The target is protein S100 from perching birds (Passeriformes).

Target sequence: MPTETERCIESLLAVFQRYAGREGSSVTLSKREFRAFMDTELAAFTKNQKDPGVVDRMMKKLDMNSDGQLDFQEFLNLIGGIAVACHDSLILKSPNP

Starting nanobody, numbered sequentially along its chain: QVQLVESGGGLVQPGGSLRLSCAASGFDALIISIGWYRQAPGKQRELVARFIPTGITVYADSVKGRFTISGDNAKNTVYLQMNSLKPEDTAVYYCNAIGLSFDLGLRPYRYWGQGTQVTVSS

Modelled complex:
């Protein structure tokens, strides 16, 4: 029986594959697939940021090889950044710079 | 650039209420959470309340039951409803955001507003 952490990994894989499998390559996310992912799965964070350029700028920063596609490693870099920022948000009591 | 603008501060009698607003604009980051801090003269700036859009809220013990933080999904705005105000609540109130900065490689960065004065006095 998978542990909770193992299930989290399986869920991240499943979410990535659901969006990457929509068009083009099934092992990377196109810009359209990434935008759909952001607006659906991270809607809590994106619904108050209605600047259409935000997703484009995020993708440009995540796309380390500049091929216009995001692989699973680049996808995980975003997830990790969000997780760290959420964790910081829970534990921050004093405003350090 | 992310900019945070506070409003709603003022002078109020003890027992009164105020509603602070924090409007966010200029998104060069993905905003992860927004909170309120306050600083009284001669004291350190302290957390008042913080909101994570997944539904998690954090409050300082001194304001629990009296203050409520909320967001407006139709606006880029976070509110602090302050009820049953006391002289001890007198401070400059600052909006703070934690976001993933695009210019800093998607690393957490903290953004501050300029502050709004709240004075609770007879």
């Amino acid at each position: 029986m998978p542990t909770e952490t193992e299930r989290c990994i399986e869920s991240l894989l499943a979410v990535f594959q659901r969006y990457a499998g929509r068009e083009g390559s099934s092992v990377t996310l196109s810009k359209r697939e990434f935008r759909a992912f952001m607006d659906t799965e991270l809607a809590a964070f994106t619904k108050n940021q209605k600047d259409p350029g935000v997703v484009d700028r995020m993708m440009k920063k995540l796309d380390m090889n500049s091929d216009g596609q995001l692989d699973f490693q680049e996808f995980l870099n975003l997830i990790g950044g969000i997780a760290v920022a959420c964790h910081d948000s829970l534990i921050l009591k004093s405003p350090n710079p | 650039q992310v900019q945070l603008v506070e409003s709603g501060g003022g002078l109020v009698q003890p027992g009164g209420s105020l509603r602070l607003s924090c409007a966010a604009s200029g998104f060069d980051a993905l905003i992860i959470s927004i909170g309120w801090y306050r600083q009284a003269p001669g004291k350190q700036r302290e957390l008042v309340a913080r909101f994570i859009p997944t539904g998690i809220t954090v409050y300082a013990d001194s304001v629990k039951g009296r203050f409520t933080i909320s967001g407006d999904n139709a606006k880029n705005t976070v509110y602090l409803q302050m009820n049953s105000l006391k002289p001890e609540d007198t401070a400059v109130y600052y909006c703070n955001a934690i976001g993933l900065s695009f210019d800093l490689g998607l690393r957490p960065y903290r953004y501050w507003g300029q502050g709004t004065q709240v004075t609770v006095s007879s």

All structures and outcomes here are computed predictions, and none has been confirmed by experiment.

## Variant 1: Arg50Lys

Arg50Lys, in CDR2, is predicted to be deleterious relative to the starting design, which serves as the reference. Arginine rests against target Ser89, whereas lysine hydrogen-bonds to the backbone of target Ser89 and Ile91. Positive charge alone apparently cannot replace arginine's longer, flat-ended side chain.

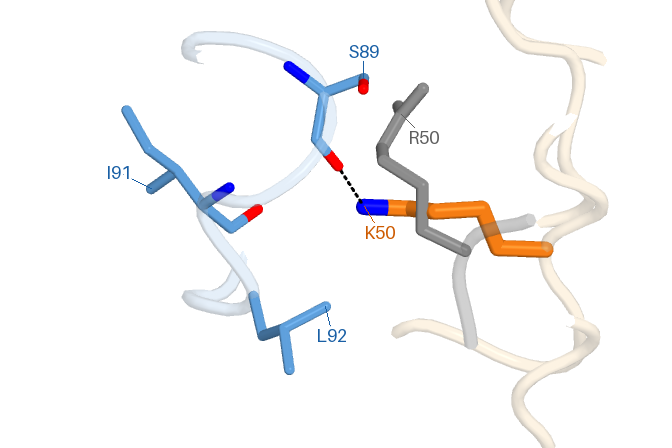
Arg50Lys, with the old side chain in gray, the new one in orange, and target Ser89, Ile91 and Leu92 in blue. Here and below, any dashes link polar atoms that lie close in one sampled model; the text goes by what most predictions agree on, which may be fewer bonds.

## Variant 2: Pro53Val

Pro53Val, also in CDR2, is predicted to be neutral and is not kept. Proline touches target Ala44 and Phe45, while valine reaches only Phe45. Covering that aromatic ring may be enough to hold the result steady.

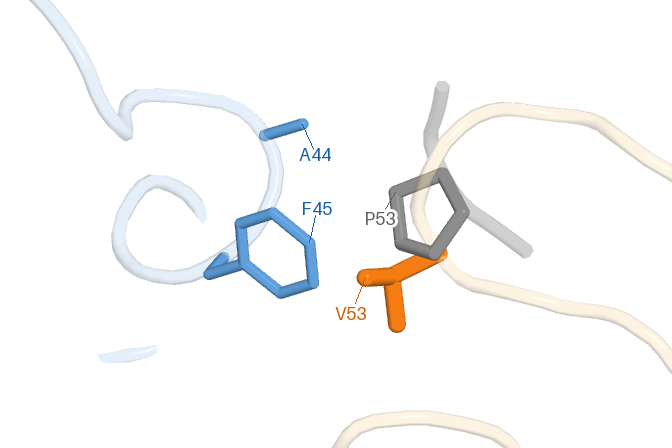
Pro53Val beside target Ala44 and Phe45.

## Variant 3: Leu30Ile

The CDR1 mutation Leu30Ile is computed to be unfavorable. The side chain keeps target Met58 but trades Phe45 and Ile82 for Gln49 and Val54. Isoleucine branches closer to the backbone than leucine, and the lost hydrophobic contact with target Phe45 is a plausible cost.

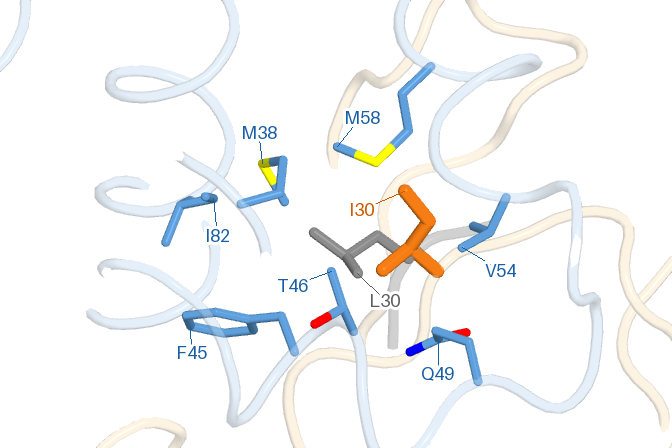
Leu30Ile among target Phe45, Gln49, Val54, Met58 and Ile82.

## Variant 4: Ile98Pro

For Ile98Pro, in CDR3, the predicted effect is negative. Both residues meet target Ala85, Asp88 and Ser89, but the hydrogen bond from binder Ser33 to target Ser89 disappears. Proline may disturb the fit of its neighbors against this helix.

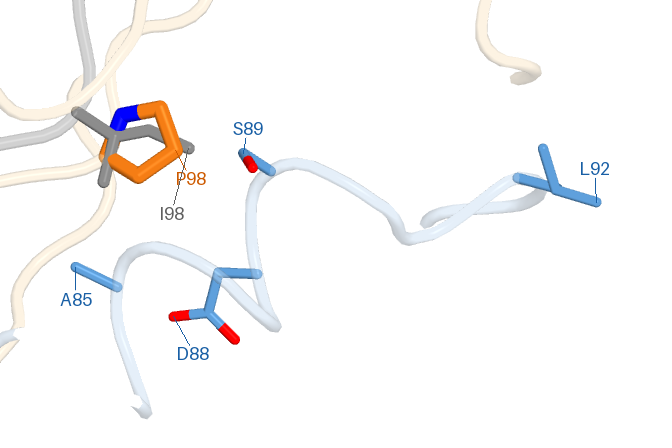
Ile98Pro with target Ala85, Asp88 and Ser89.

## Variant 5: Phe102Tyr

Phe102Tyr, in CDR3, leaves the prediction essentially unchanged and is not adopted. The ring stays on target Arg57 and Met58 and exchanges Val54 for Lys61. The added hydroxyl finds no hydrogen-bond partner on the target.

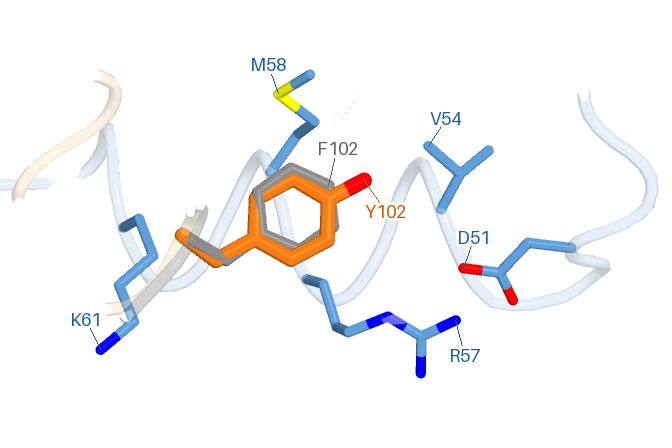
Phe102Tyr near target Val54, Arg57, Met58 and Lys61.

## Variant 6: Ile32Leu

With Ile32Leu in CDR1, the nanobody is expected to be a weaker binder. Isoleucine spans target Phe45, Ile82, Ala85 and Cys86, while leucine retains only the first two. Since the side chains are isomers, shape probably matters more here than overall hydrophobicity.

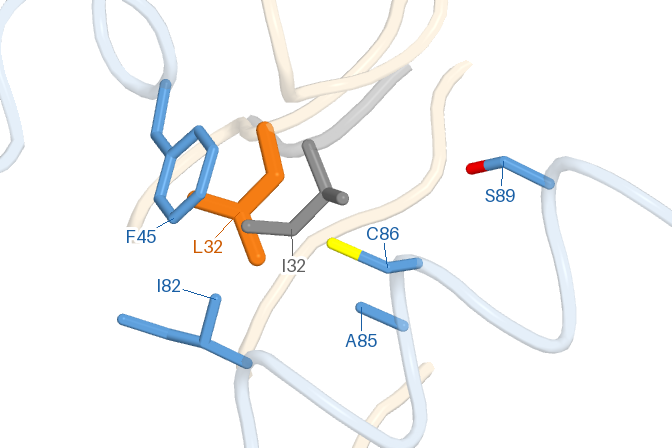
Ile32Leu with target Phe45, Ile82, Ala85 and Cys86.

## Variant 7: Leu30Phe

Leu30Phe is predicted to be beneficial and becomes the reference. Phenylalanine keeps target Phe45 and Met58, gives up Ile82, and adds Met38, Thr46, Gln49 and Val54. The larger ring seems to fill this mostly nonpolar pocket without sacrificing target Phe45, as isoleucine did. New hydrogen bonds from binder Tyr37, Leu47 and Arg50 to the target backbone may also contribute.

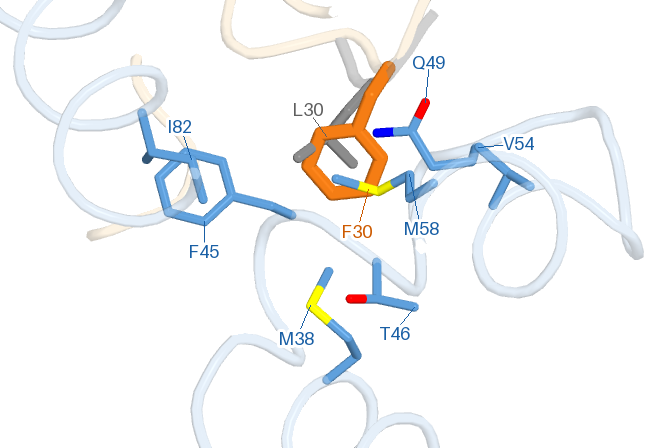
Leu30Phe among target Met38, Phe45, Thr46, Gln49, Val54 and Met58.

## Variant 8: Phe102Leu

Against the new reference, Phe102Leu is computed to be neutral, so phenylalanine stays. Leucine holds target Arg57 and Met58 but loses Val54 and Lys61, including a backbone hydrogen bond to the latter. Binder Leu106 gains contact with target Met58, perhaps compensating.

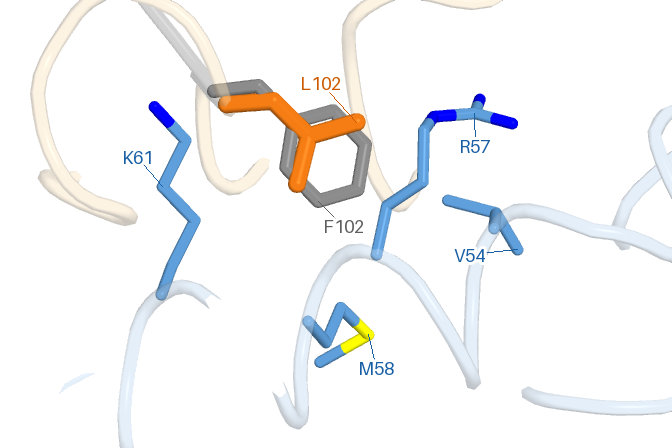
Phe102Leu beside target Val54, Arg57, Met58 and Lys61.

## Variant 9: Ile98Leu

Ile98Leu makes the nanobody less likely to bind, by the model. Leucine touches the same target residues as isoleucine, yet binder Ser33 again loses its hydrogen bond to target Ser89, and binder Ile52 also parts from that serine. As with proline, the cost may fall on neighboring contacts.

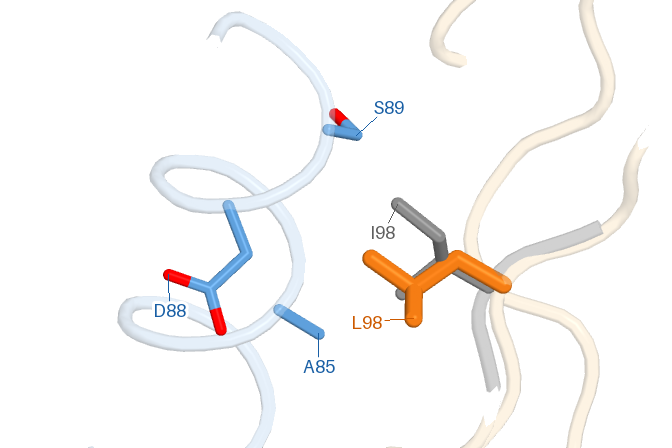
Ile98Leu against target Ala85, Asp88 and Ser89.

## Variant 10: Ser33Ile and Ile98Val

Together, Ser33Ile in CDR1 and Ile98Val have a negative predicted effect. Binder Ile33 lies against target Cys86 and Ser89 but has no hydroxyl to preserve serine's hydrogen bond. The shorter binder Val98 keeps target Ala85 and loses Asp88 and Ser89. Either mutation, or both, could be responsible.

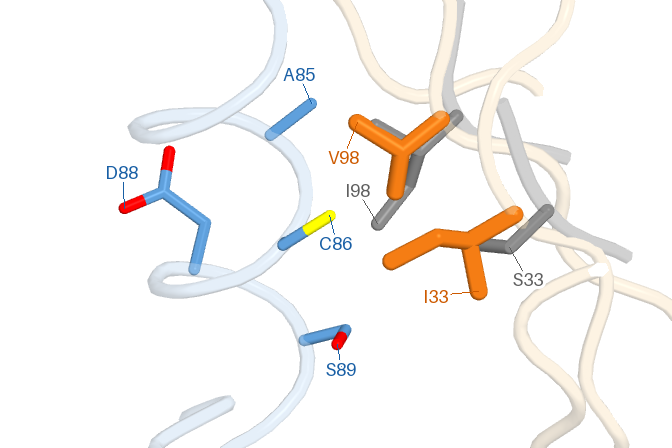
Ser33Ile and Ile98Val with target Ala85, Cys86, Asp88 and Ser89.

## Variant 11: Ser33Leu

Ser33Leu is predicted to be deleterious. Simple packing replaces the hydrogen bond to target Ser89, and binder Ile32 loses target Cys86. This single mutation suggests that a small polar side chain suits the position better than a bulky nonpolar one.

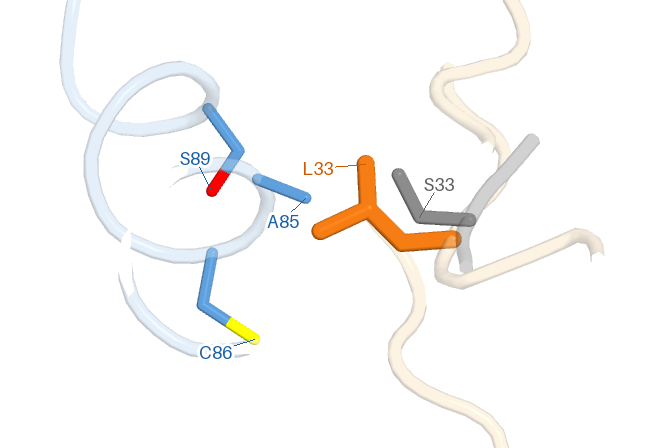
Ser33Leu near target Ala85, Cys86 and Ser89.

## Variant 12: Ile52Tyr and Pro53Leu

The CDR2 pair Ile52Tyr and Pro53Leu is computed to be favorable, and both join Phe30 in the reference. Binder Tyr52 keeps target Ser89, leaves Phe45 and hydrogen-bonds to the backbone of Leu90. Binder Leu53 still covers target Phe45 and trades Ala44 for Asn48, with which its backbone forms a hydrogen bond.

Tyrosine supplies a hydroxyl, and replacing proline frees a backbone amide, so each mutation offers new polar chemistry. Their contributions cannot be separated here.

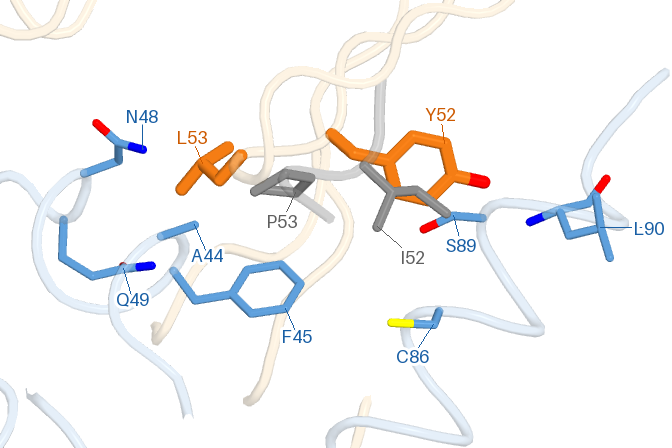
Ile52Tyr and Pro53Leu with target Ala44, Phe45, Asn48, Ser89 and Leu90.

## Variant 13: Ser33His

The Ser33His variant is expected to be a much weaker binder. Histidine hydrogen-bonds to the backbone of target Ala85 in place of serine's bond to Ser89. Binder framework residues Tyr37 and Arg45 also lose target Pro95. Polarity alone seems insufficient, and the larger ring may shift how the nanobody sits.

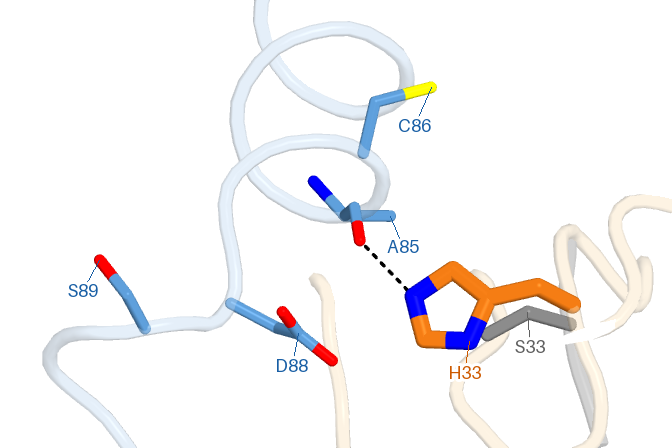
Ser33His beside target Ala85, Cys86, Asp88 and Ser89.

## Variant 14: Ile32Leu and Leu53Gly

Combining Ile32Leu with Leu53Gly is computed to be unfavorable. Binder Leu32 again misses target Cys86. Glycine preserves the backbone hydrogen bond to target Asn48 but has no side chain to lay against it or Phe45, and binder Tyr52 loses its bond to target Leu90. Ile32Leu was already unfavorable alone, so glycine's share is uncertain.

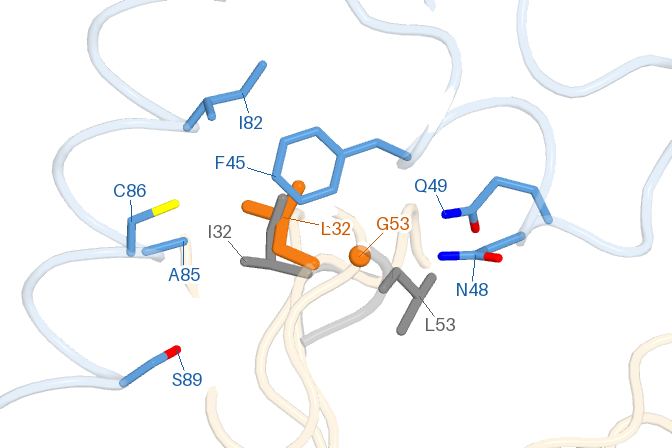
Ile32Leu and Leu53Gly with target Phe45, Asn48, Ile82, Ala85 and Cys86.

## Variant 15: Phe102Leu

Phe102Leu, now on a binder carrying Tyr52 and Leu53, has a positive predicted effect and enters the reference. Leucine again gives up target Lys61, but this time holds Val54 along with Arg57 and Met58. Binder Phe30 also regains target Thr46. These small differences may explain why a previously neutral mutation helps, though the contacts do not settle it.

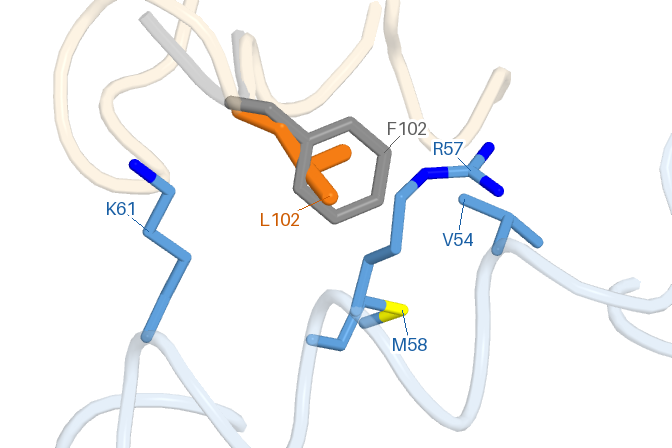
Phe102Leu with target Val54, Arg57, Met58 and Lys61.

## Variant 16: Asp28Glu and Tyr52His

Asp28Glu in CDR1, paired with Tyr52His, is predicted to be deleterious. Glutamate preserves aspartate's salt bridge to target Arg57. Histidine still touches target Ser89 but lacks tyrosine's bond to the Leu90 backbone, perhaps because it is shorter. That loss is a plausible cause, although neither mutation is tested alone.

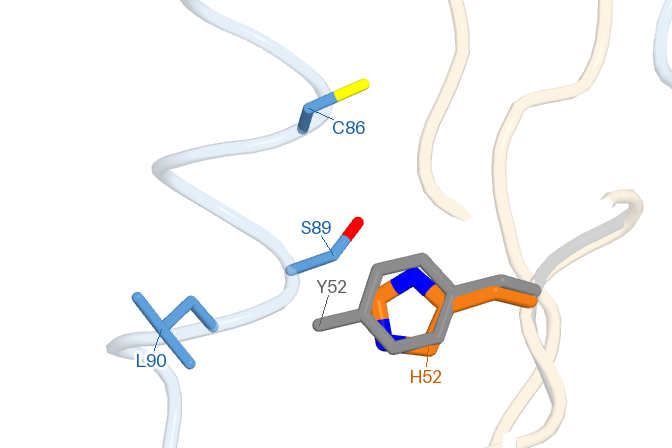
Tyr52His near target Cys86, Ser89 and Leu90.

## Variant 17: Pro108Lys

By the model, Pro108Lys in CDR3 makes the nanobody far less likely to bind. Proline sits against target Gly81 and Val84, whereas lysine meets Val84, Ala85 and Asp88 and forms a salt bridge with the last. Binder Leu102 loses target Met58. Proline's compact, rigid ring may support the loop in a way that a new charge pair cannot repay.

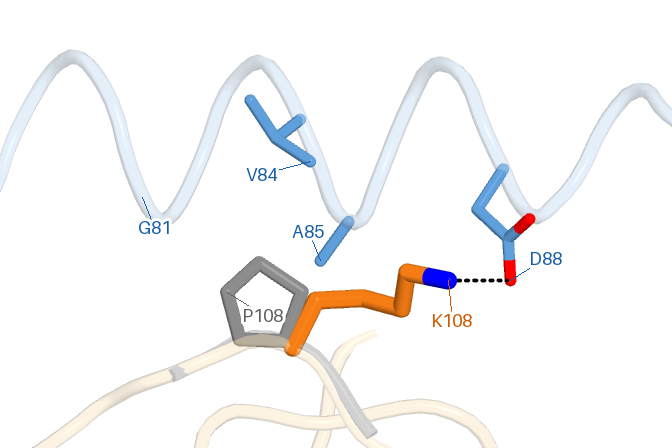
Pro108Lys with target Gly81, Val84, Ala85 and Asp88.

## What this target wants from a binder

The best design carries Leu30Phe, Ile52Tyr, Pro53Leu and Phe102Leu. It is predicted to be a much stronger binder than the starting nanobody, and its interface is modelled with confidence.

Final sequence: QVQLVESGGGLVQPGGSLRLSCAASGFDAFIISIGWYRQAPGKQRELVARFYLTGITVYADSVKGRFTISGDNAKNTVYLQMNSLKPEDTAVYYCNAIGLSLDLGLRPYRYWGQGTQVTVSS

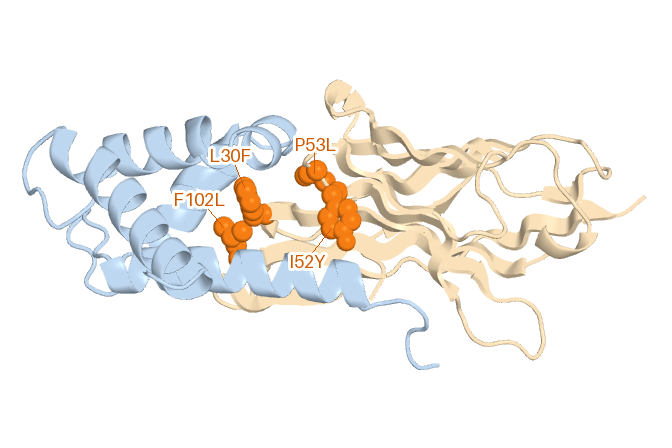
The final complex, with the target in pale blue, the binder in pale orange and the side chains that differ from the start as orange spheres.

The predictions favor well-fitted hydrophobic side chains around target Phe45 and Met58. On the binder, that means an aromatic ring at position 30, isoleucine at 32 and, once CDR2 carries Tyr52 and Leu53, leucine at 102. That CDR2 pair is favored together, combining packing with hydrogen bonds to target Leu90 and Asn48.

Along the target helix from Gly81 to Ser89, the predictions prefer the binder's small, hydrogen-bonding Ser33, together with Arg50, Ile98 and Pro108. They argue most strongly against histidine at 33 and lysine at 108. They also disfavor bulky nonpolar residues at 33 and treating leucine and isoleucine as interchangeable at 30, 32 or 98. An added hydrogen bond or salt bridge does not reliably improve the prediction when existing packing is lost.